# A nanobody against a grass dirigent protein

A glutamate lies on one strand of our target, a dirigent protein from the grass family, offering its negative charge near a histidine and a tyrosine. Around it run loops rich in proline and small polar residues. This is the surface our nanobody faces.

The target sequence: MHLHQFPALPGVPNRNEYGVINSTEPIGFGQMYVHDWFLTTGSNANENVVGRLQGFHLQAGQTTTSWYMAHTMVFSDGSFAGSTIEVFGLFGVKPNGQWSITGGTGTFASAHGTIKFTNSQSSTATDDIRELDIHVFHTPEAVV

The starting nanobody: EVQLVESGGGLVQAGGSLRLSCVASGILIRDFITAWYRQPPGNERDWVATIRREYTEYADSVKGRFTVSRDNAKNTLYLQMNSLEPEDTATYYCWDYLFQIWGQGTLVTVSS

Predicted structure:
Amino acid sequence: MHLHQFPALPGVPNRNEYGVINSTEPIGFGQMYVHDWFLTTGSNANENVVGRLQGFHLQAGQTTTSWYMAHTMVFSDGSFAGSTIEVFGLFGVKPNGQWSITGGTGTFASAHGTIKFTNSQSSTATDDIRELDIHVFHTPEAVV
Amino acid sequence: EVQLVESGGGLVQAGGSLRLSCVASGILIRDFITAWYRQPPGNERDWVATIRREYTEYADSVKGRFTVSRDNAKNTLYLQMNSLEPEDTATYYCWDYLFQIWGQGTLVTVSS
Repeated sequence: MHLHQFPALPGVPNRNEYGVINSTEPIGFGQMYVHDWFLTTGSNANENVVGRLQGFHLQAGQTTTSWYMAHTMVFSDGSFAGSTIEVFGLFGVKPNGQWSITGGTGTFASAHGTIKFTNSQSSTATDDIRELDIHVFHTPEAVV
Repeated sequence: EVQLVESGGGLVQAGGSLRLSCVASGILIRDFITAWYRQPPGNERDWVATIRREYTEYADSVKGRFTVSRDNAKNTLYLQMNSLEPEDTATYYCWDYLFQIWGQGTLVTVSS
């Protein structure tokens, strides 16, 4: 699954994030963006959208850059449509990393796990594309 | 504090070349998206080029003539401008994604 982040570059069309707090602190501490990033099965941005990561990223480091991510993965296609995964973690300057799954809804009720992300070769200077390797664990509940 | 300072602008004849520099302080440009913009006299700022990690992208109007690069040891962004045309006359600005800030600009004038 591929995540498409289109950074908020002035005058460049089709951006999917917006700067809501523009910090004047050293190293950008407190800089905040709201984002609506989309997911596709392959790396091409023109493929059908299968989900979204909706939330924010915040520069939360005073001495080193440390982008905190808080977003919900919302599935829009297939057997998972309408289900969500709650995702938190750091989005550092390095292209690869991991996020934590700390909950979910629908099919993913009681979810936990990890999302590993790696830079896609389809990335450009204006578009950040990452491959997601999602390891979700959940226990279906019985309604009694 | 974060600052971006452009330099290298000036008067050049059509067909000539210039190299612009943007020195960053308070930020490491190797880690973020940085870009060149230009503002022609009496017009809006237009995107020119972006560099992120090893990736570069250019506006169609400058492809093949301009090259963006950076020197991480000097924390400096460069724009090599070749085959300059009168329509390249503008104030050139560098810009940083992390802070959403601009430099002060450097004027390039291309005479016919």

Every structure and effect here comes from a prediction model, and no binding has been measured. Residues are numbered sequentially along each chain, without an antibody numbering scheme.

In the starting model, the binder's CDR2 lies along the target loop from S123 to D127. Its CDR3 reaches the glutamate, target E17, and nearby H57 and Y33. CDR1 touches target P7 and V93, while framework aromatics meet target P10 and V12. Each variant is built on the running best, initially this design, and compared with it.

## 1. R52K + Y55W

This variant is less likely to bind, by the model. In CDR2, R52 forms a salt bridge with target D128, and Y55 hydrogen-bonds to target N119. Lysine keeps the charge with less reach, while tryptophan adds bulk. The variant cannot be placed reliably, so we cannot say which matters.

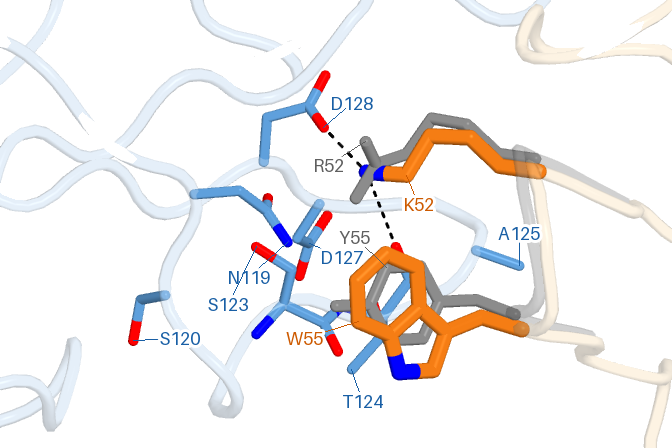
R52K + Y55W near target N119, A125 and D128, with old side chains gray, new ones orange and target residues blue. Here and below, any dashes link polar atoms that lie close in one sampled model; only those that persist from model to model count as bonds in the text.

## 2. R52Y + Y97D

The pair is predicted to be strongly deleterious. Tyrosine cannot replace the salt bridge of R52. In CDR3, Y97 normally lies against target P7 and Y33 and hydrogen-bonds to E17 and H57. Aspartate removes the ring and could repel E17, though the uncertain pose leaves that an inference.

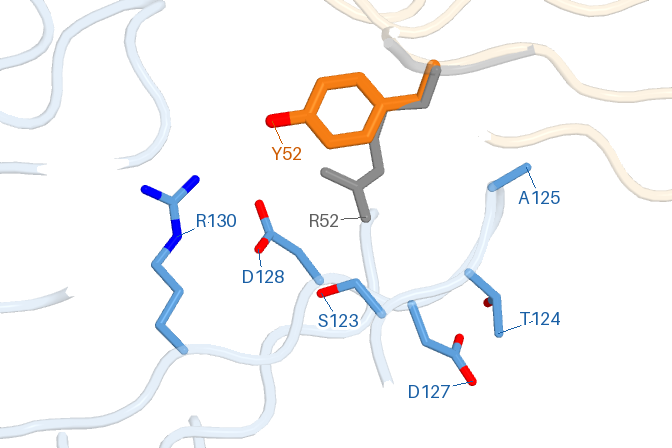
R52Y near target D127, D128 and R130, with the variant laid onto the earlier design's pose.

## 3. I33T + T50S

Here the prediction is deleterious. I33 in CDR1 touches target P7, and T50 in CDR2 touches target A125 and T126. Both substitutions trim nonpolar surface, which may loosen the fit, but no dependable pose emerges.

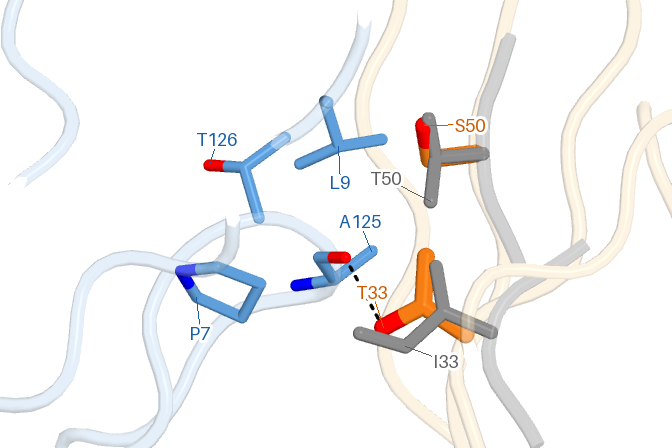
I33T + T50S beside target P7, L9, A125 and T126.

## 4. T50L + Y55P

By the model, this variant is far less likely to bind, and its position is unresolved. Leucine may crowd target A125 and T126, where threonine fits. Proline gives up the ring that covers target S123 to A125 and could distort CDR2. The starting design remains the running best.

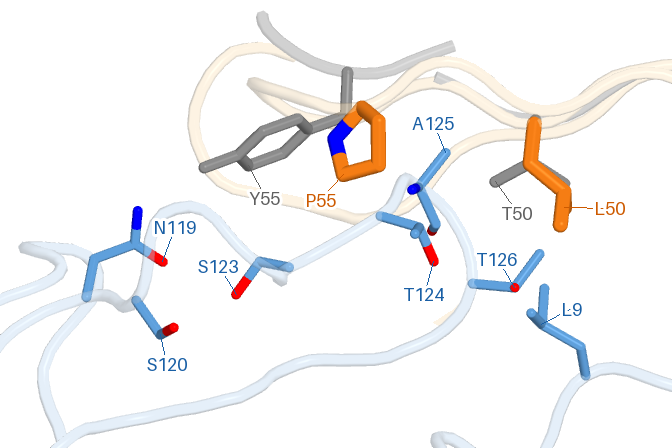
T50L + Y55P near target N119 and S123 to T126, with the variant laid onto the earlier design's pose.

## 5. D31E + Y55F

These substitutions are predicted to be neutral. In CDR1, E31 touches target V93 as the aspartate does. F55 still covers target S123 to A125 but lacks the hydroxyl that bonds to N119, which suggests that this bond is dispensable. Neither substitution is carried forward.

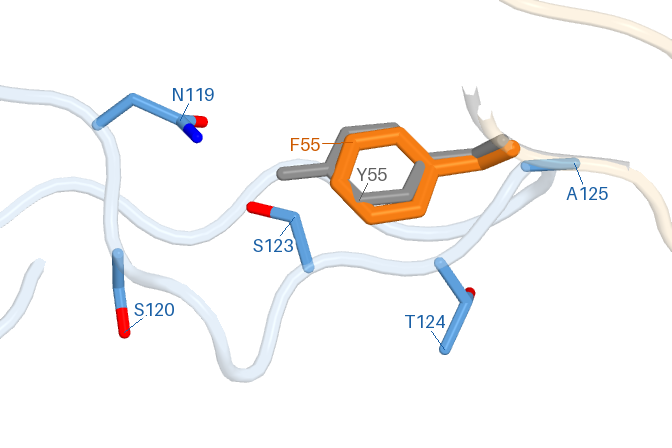
Y55F beside target N119 and S123 to A125.

## 6. I33P + Y97F

This combination is predicted to be highly deleterious. Proline replaces the side chain resting on target P7 and constrains CDR1. Phenylalanine removes the hydroxyl that Y97 can offer to target E17 and H57. Without a trustworthy pose, either could be responsible.

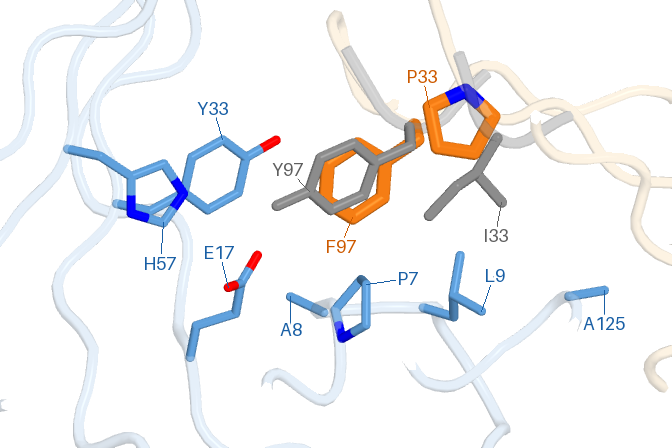
I33P + Y97F near target P7, E17, Y33 and H57.

## 7. Y55N + L98I

The model makes this variant far more likely to bind. N55 gives up the tyrosine's bond to target N119, but hydrogen-bonds to the backbone of S123 and stays against T124 and A125. A short amide plausibly suits a loop with exposed backbone. In CDR3, L98 leans on target W67, whereas I98 bonds to it through its own backbone and nestles against target G92 and V93.

The neighbours adjust too. Binder R52 trades its bond to target T124 for one to N119, binder I33 reaches target L9, and binder F99 moves from target I27 to T65. We cannot divide the credit, and both substitutions enter the new running best.

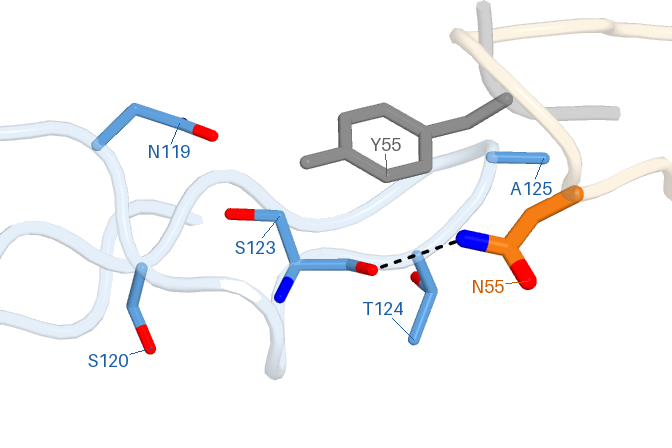
Y55N beside target N119 and S123 to A125.

## 8. D31L + Y97F

The predicted effect is strongly deleterious, with no reliable placement. Binder D31 only grazes target P95, whereas Y97 now hydrogen-bonds to target Q5, E17 and H57. The missing hydroxyl is therefore the likelier cause, although leucine may contribute.

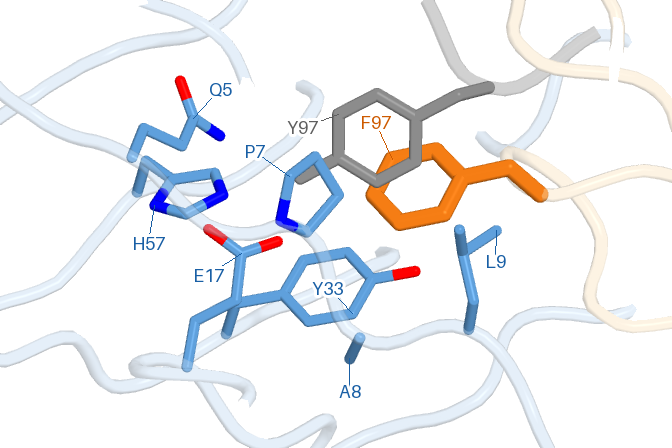
Y97F among target Q5, P7, E17, Y33 and H57.

## 9. R52I + W95L

Binding becomes much less likely, by the model. Isoleucine cannot make the hydrogen bond from R52 to target N119. In CDR3, leucine offers less surface than W95 spreads over target L9 and P10. Both losses are plausible causes, but the pose is too uncertain to show them.

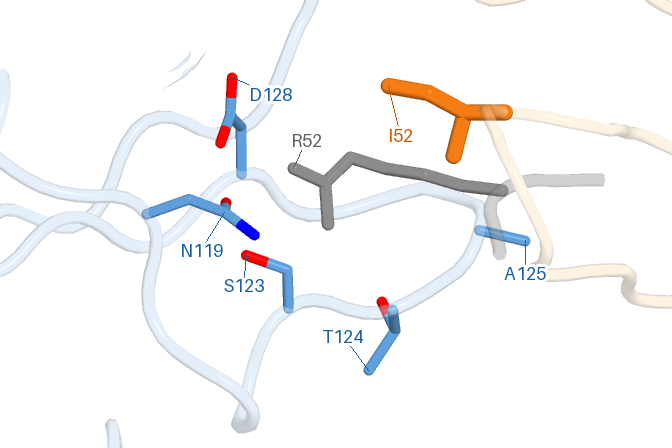
R52I near target N119, A125 and D128.

## 10. I51V + N55Q

This variant is predicted to be severely deleterious. Binder position 51, in CDR2, just brushes target A125 with either residue. Q55 keeps the bond to the backbone of target S123 and still lies along the loop. The contacts do not explain the drop, and even conservative substitutions can evidently be costly.

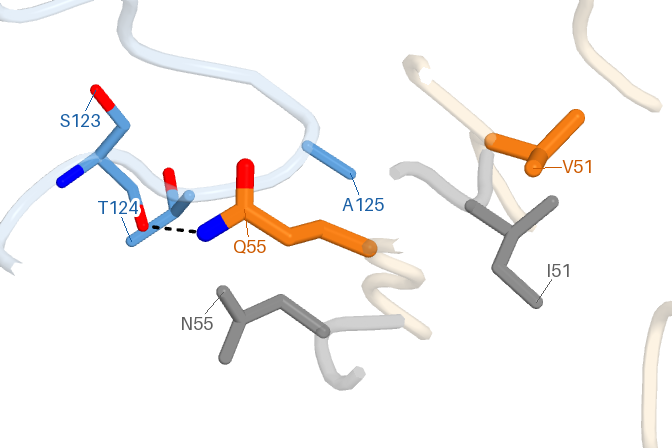
I51V + N55Q beside target S123, T124 and A125.

## 11. I33V + I98R

By the model, these substitutions make binding far less likely. Valine shortens the side chain touching target P7 and L9. Arginine brings a long, charged group to where I98 meets target G92 and V93. A poor match to that nonpolar patch is only a guess, since the model settles on no clear arrangement.

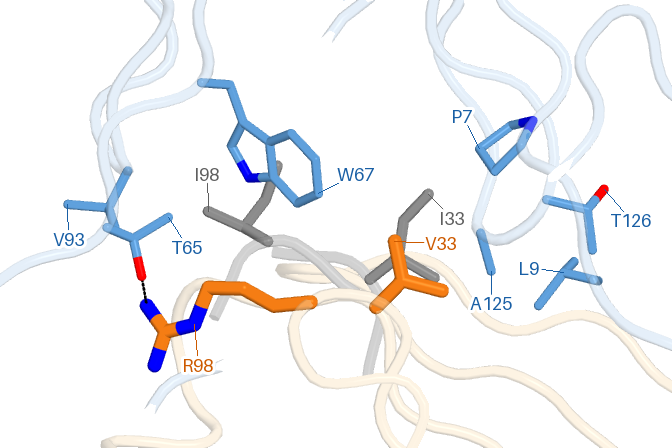
I33V + I98R near target P7, L9, W67 and V93.

## 12. Y97R + F99Q

The prediction is strongly deleterious. R97 forms a salt bridge with target E17, but loses the tyrosine's bonds to Q5 and H57 and its contact with L9. Also in CDR3, Q99 leaves target T65 for the backbone of E25, and binder I98 loses its bond to target W67. The new charge pair apparently cannot make up for all this.

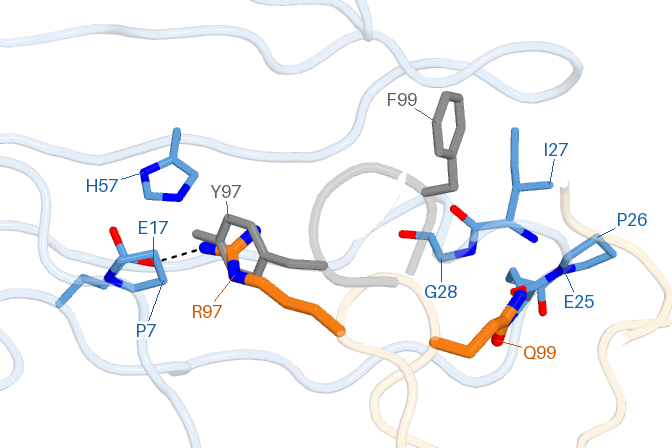
Y97R + F99Q near target P7, E17, E25 and H57.

## 13. F32G + F99H

This variant is less likely to bind, by the model. Glycine removes the CDR1 ring that rests on target V93. H99 leaves target T65 and bonds to the backbones of E25 and G28. The whole binder shifts, losing the bonds from R52 to target N119 and from I98 to target W67, which may outweigh the new ones.

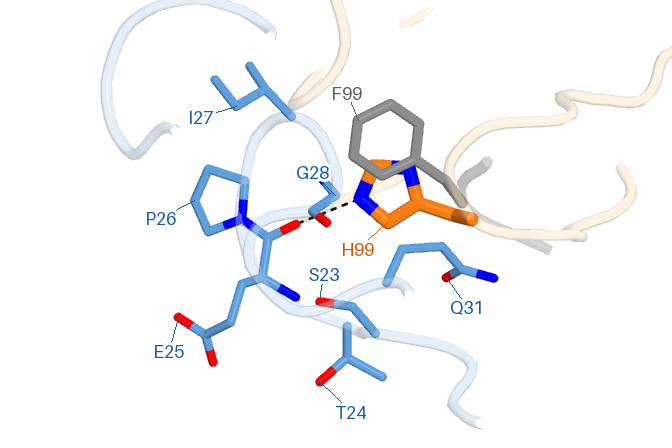
F99H near target T24, E25, I27 and G28, with the old binder laid onto the new pose.

## 14. R52K + E57A

Together these are predicted to be beneficial. K52 keeps the bond to target N119 and the contact with A125, while adding contact with S123 and a salt bridge to D128. In CDR2, A57 largely gives up the glutamate's contact with target T126, and removing that charge may help near the target's acidic D127 and D128. Binder D31 and F32 settle against target P95, and F32 also reaches K94.

R52K also appears in the first variant, with a different partner and background, so context seems to matter. Both substitutions join the running best.

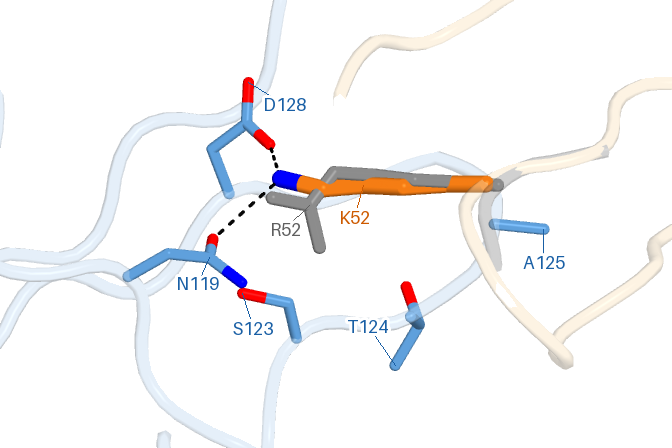
R52K beside target N119, S123, A125 and D128.

## 15. N55E + Y97F

The model finds this variant much less likely to bind. E55 stays against target T124 and A125 but loses the backbone bond to S123. F97 still touches target P7 and Y33, yet its bonds to Q5, E17 and H57 are gone. CDR1 also loses contact with target K94 and P95. Lost hydrogen bonds at both sites are a reasonable explanation.

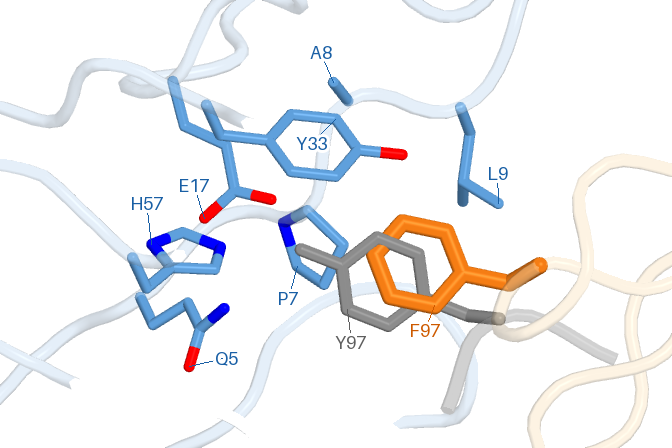
Y97F beside target Q5, P7, E17, Y33 and H57.

## 16. K52H + W95L

This pair is predicted to be highly deleterious. H52 touches target A125 but engages neither N119 nor D128, probably because it is shorter and mostly uncharged. L95 keeps target P10 but loses L9, and binder F32 comes away from target K94 and P95.

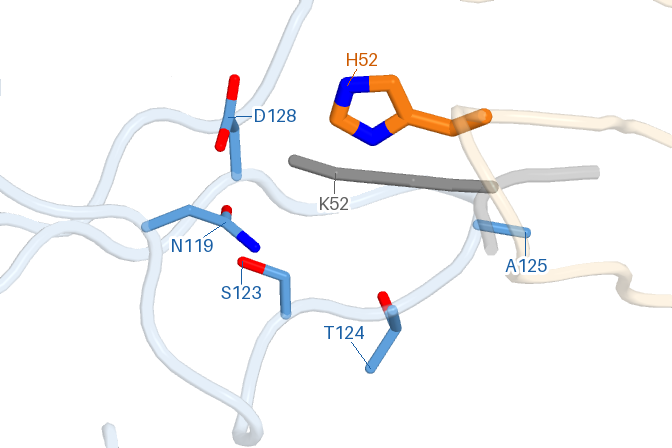
K52H near target N119, A125 and D128.

## 17. Y97M + Q100W

By the model, this variant is far less likely to bind. M97 retains contact with target P7 and L9 but none of the tyrosine's hydrogen bonds. In CDR3, W100 swaps the glutamine's bond to target Y33 for one to target Q31, and leaves W67. CDR1 again loses target K94 and P95. The added bulk seems a poor exchange for the polar network.

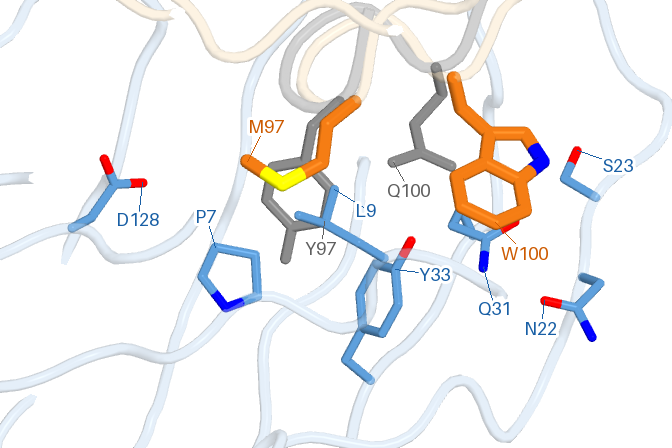
Y97M + Q100W near target P7, L9, Q31 and Y33.

## What this target asks of a binder

The overall best is variant 14, which carries R52K + Y55N + E57A + L98I. It has a confidently modelled interface and is predicted to be far more likely to bind than the start.

Its sequence: EVQLVESGGGLVQAGGSLRLSCVASGILIRDFITAWYRQPPGNERDWVATIKRENTAYADSVKGRFTVSRDNAKNTLYLQMNSLEPEDTATYYCWDYIFQIWGQGTLVTVSS

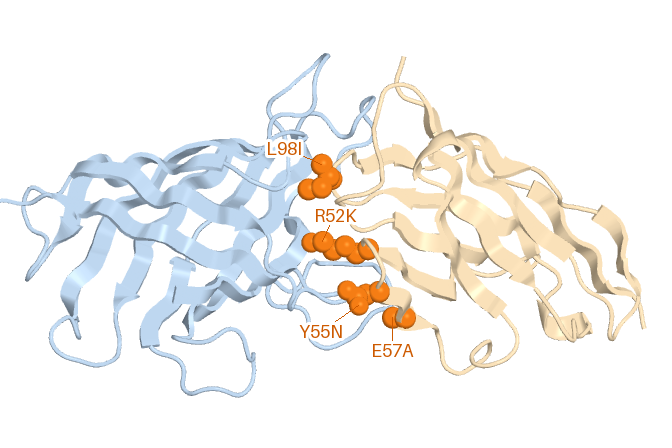
The final complex, with the target pale blue, the binder pale orange and side chains that differ from the start as orange spheres.

Because substitutions come in pairs, each preference is an inference. The predictions most consistently favor tyrosine at binder position 97, its ring against target P7, L9 and Y33 and its hydroxyl toward Q5, E17 and H57. Every variant that replaces it fares far worse. Nearby, they favor broad W95 over target L9 and P10, branched I98 by target W67 and F91, and polar Q100 bonding to target Y33.

In CDR2, the predictions favor a long, positive side chain at 52, best seen as lysine reaching target N119 and D128 with alanine at binder position 57. They favor asparagine at 55 against the backbone of target S123, and T50 against target A125 and T126. Binder F32, I33 and F99 supply nonpolar contact, while framework Y37 and W47 cover target P10 to V12.

The predictions discourage trimming the nonpolar contacts, placing proline at binder positions 33 or 55, removing the charge at 52, and exchanging N55 for longer glutamine or glutamate. A new salt bridge or hydrogen bond is not enough in these models when the surrounding contacts are lost.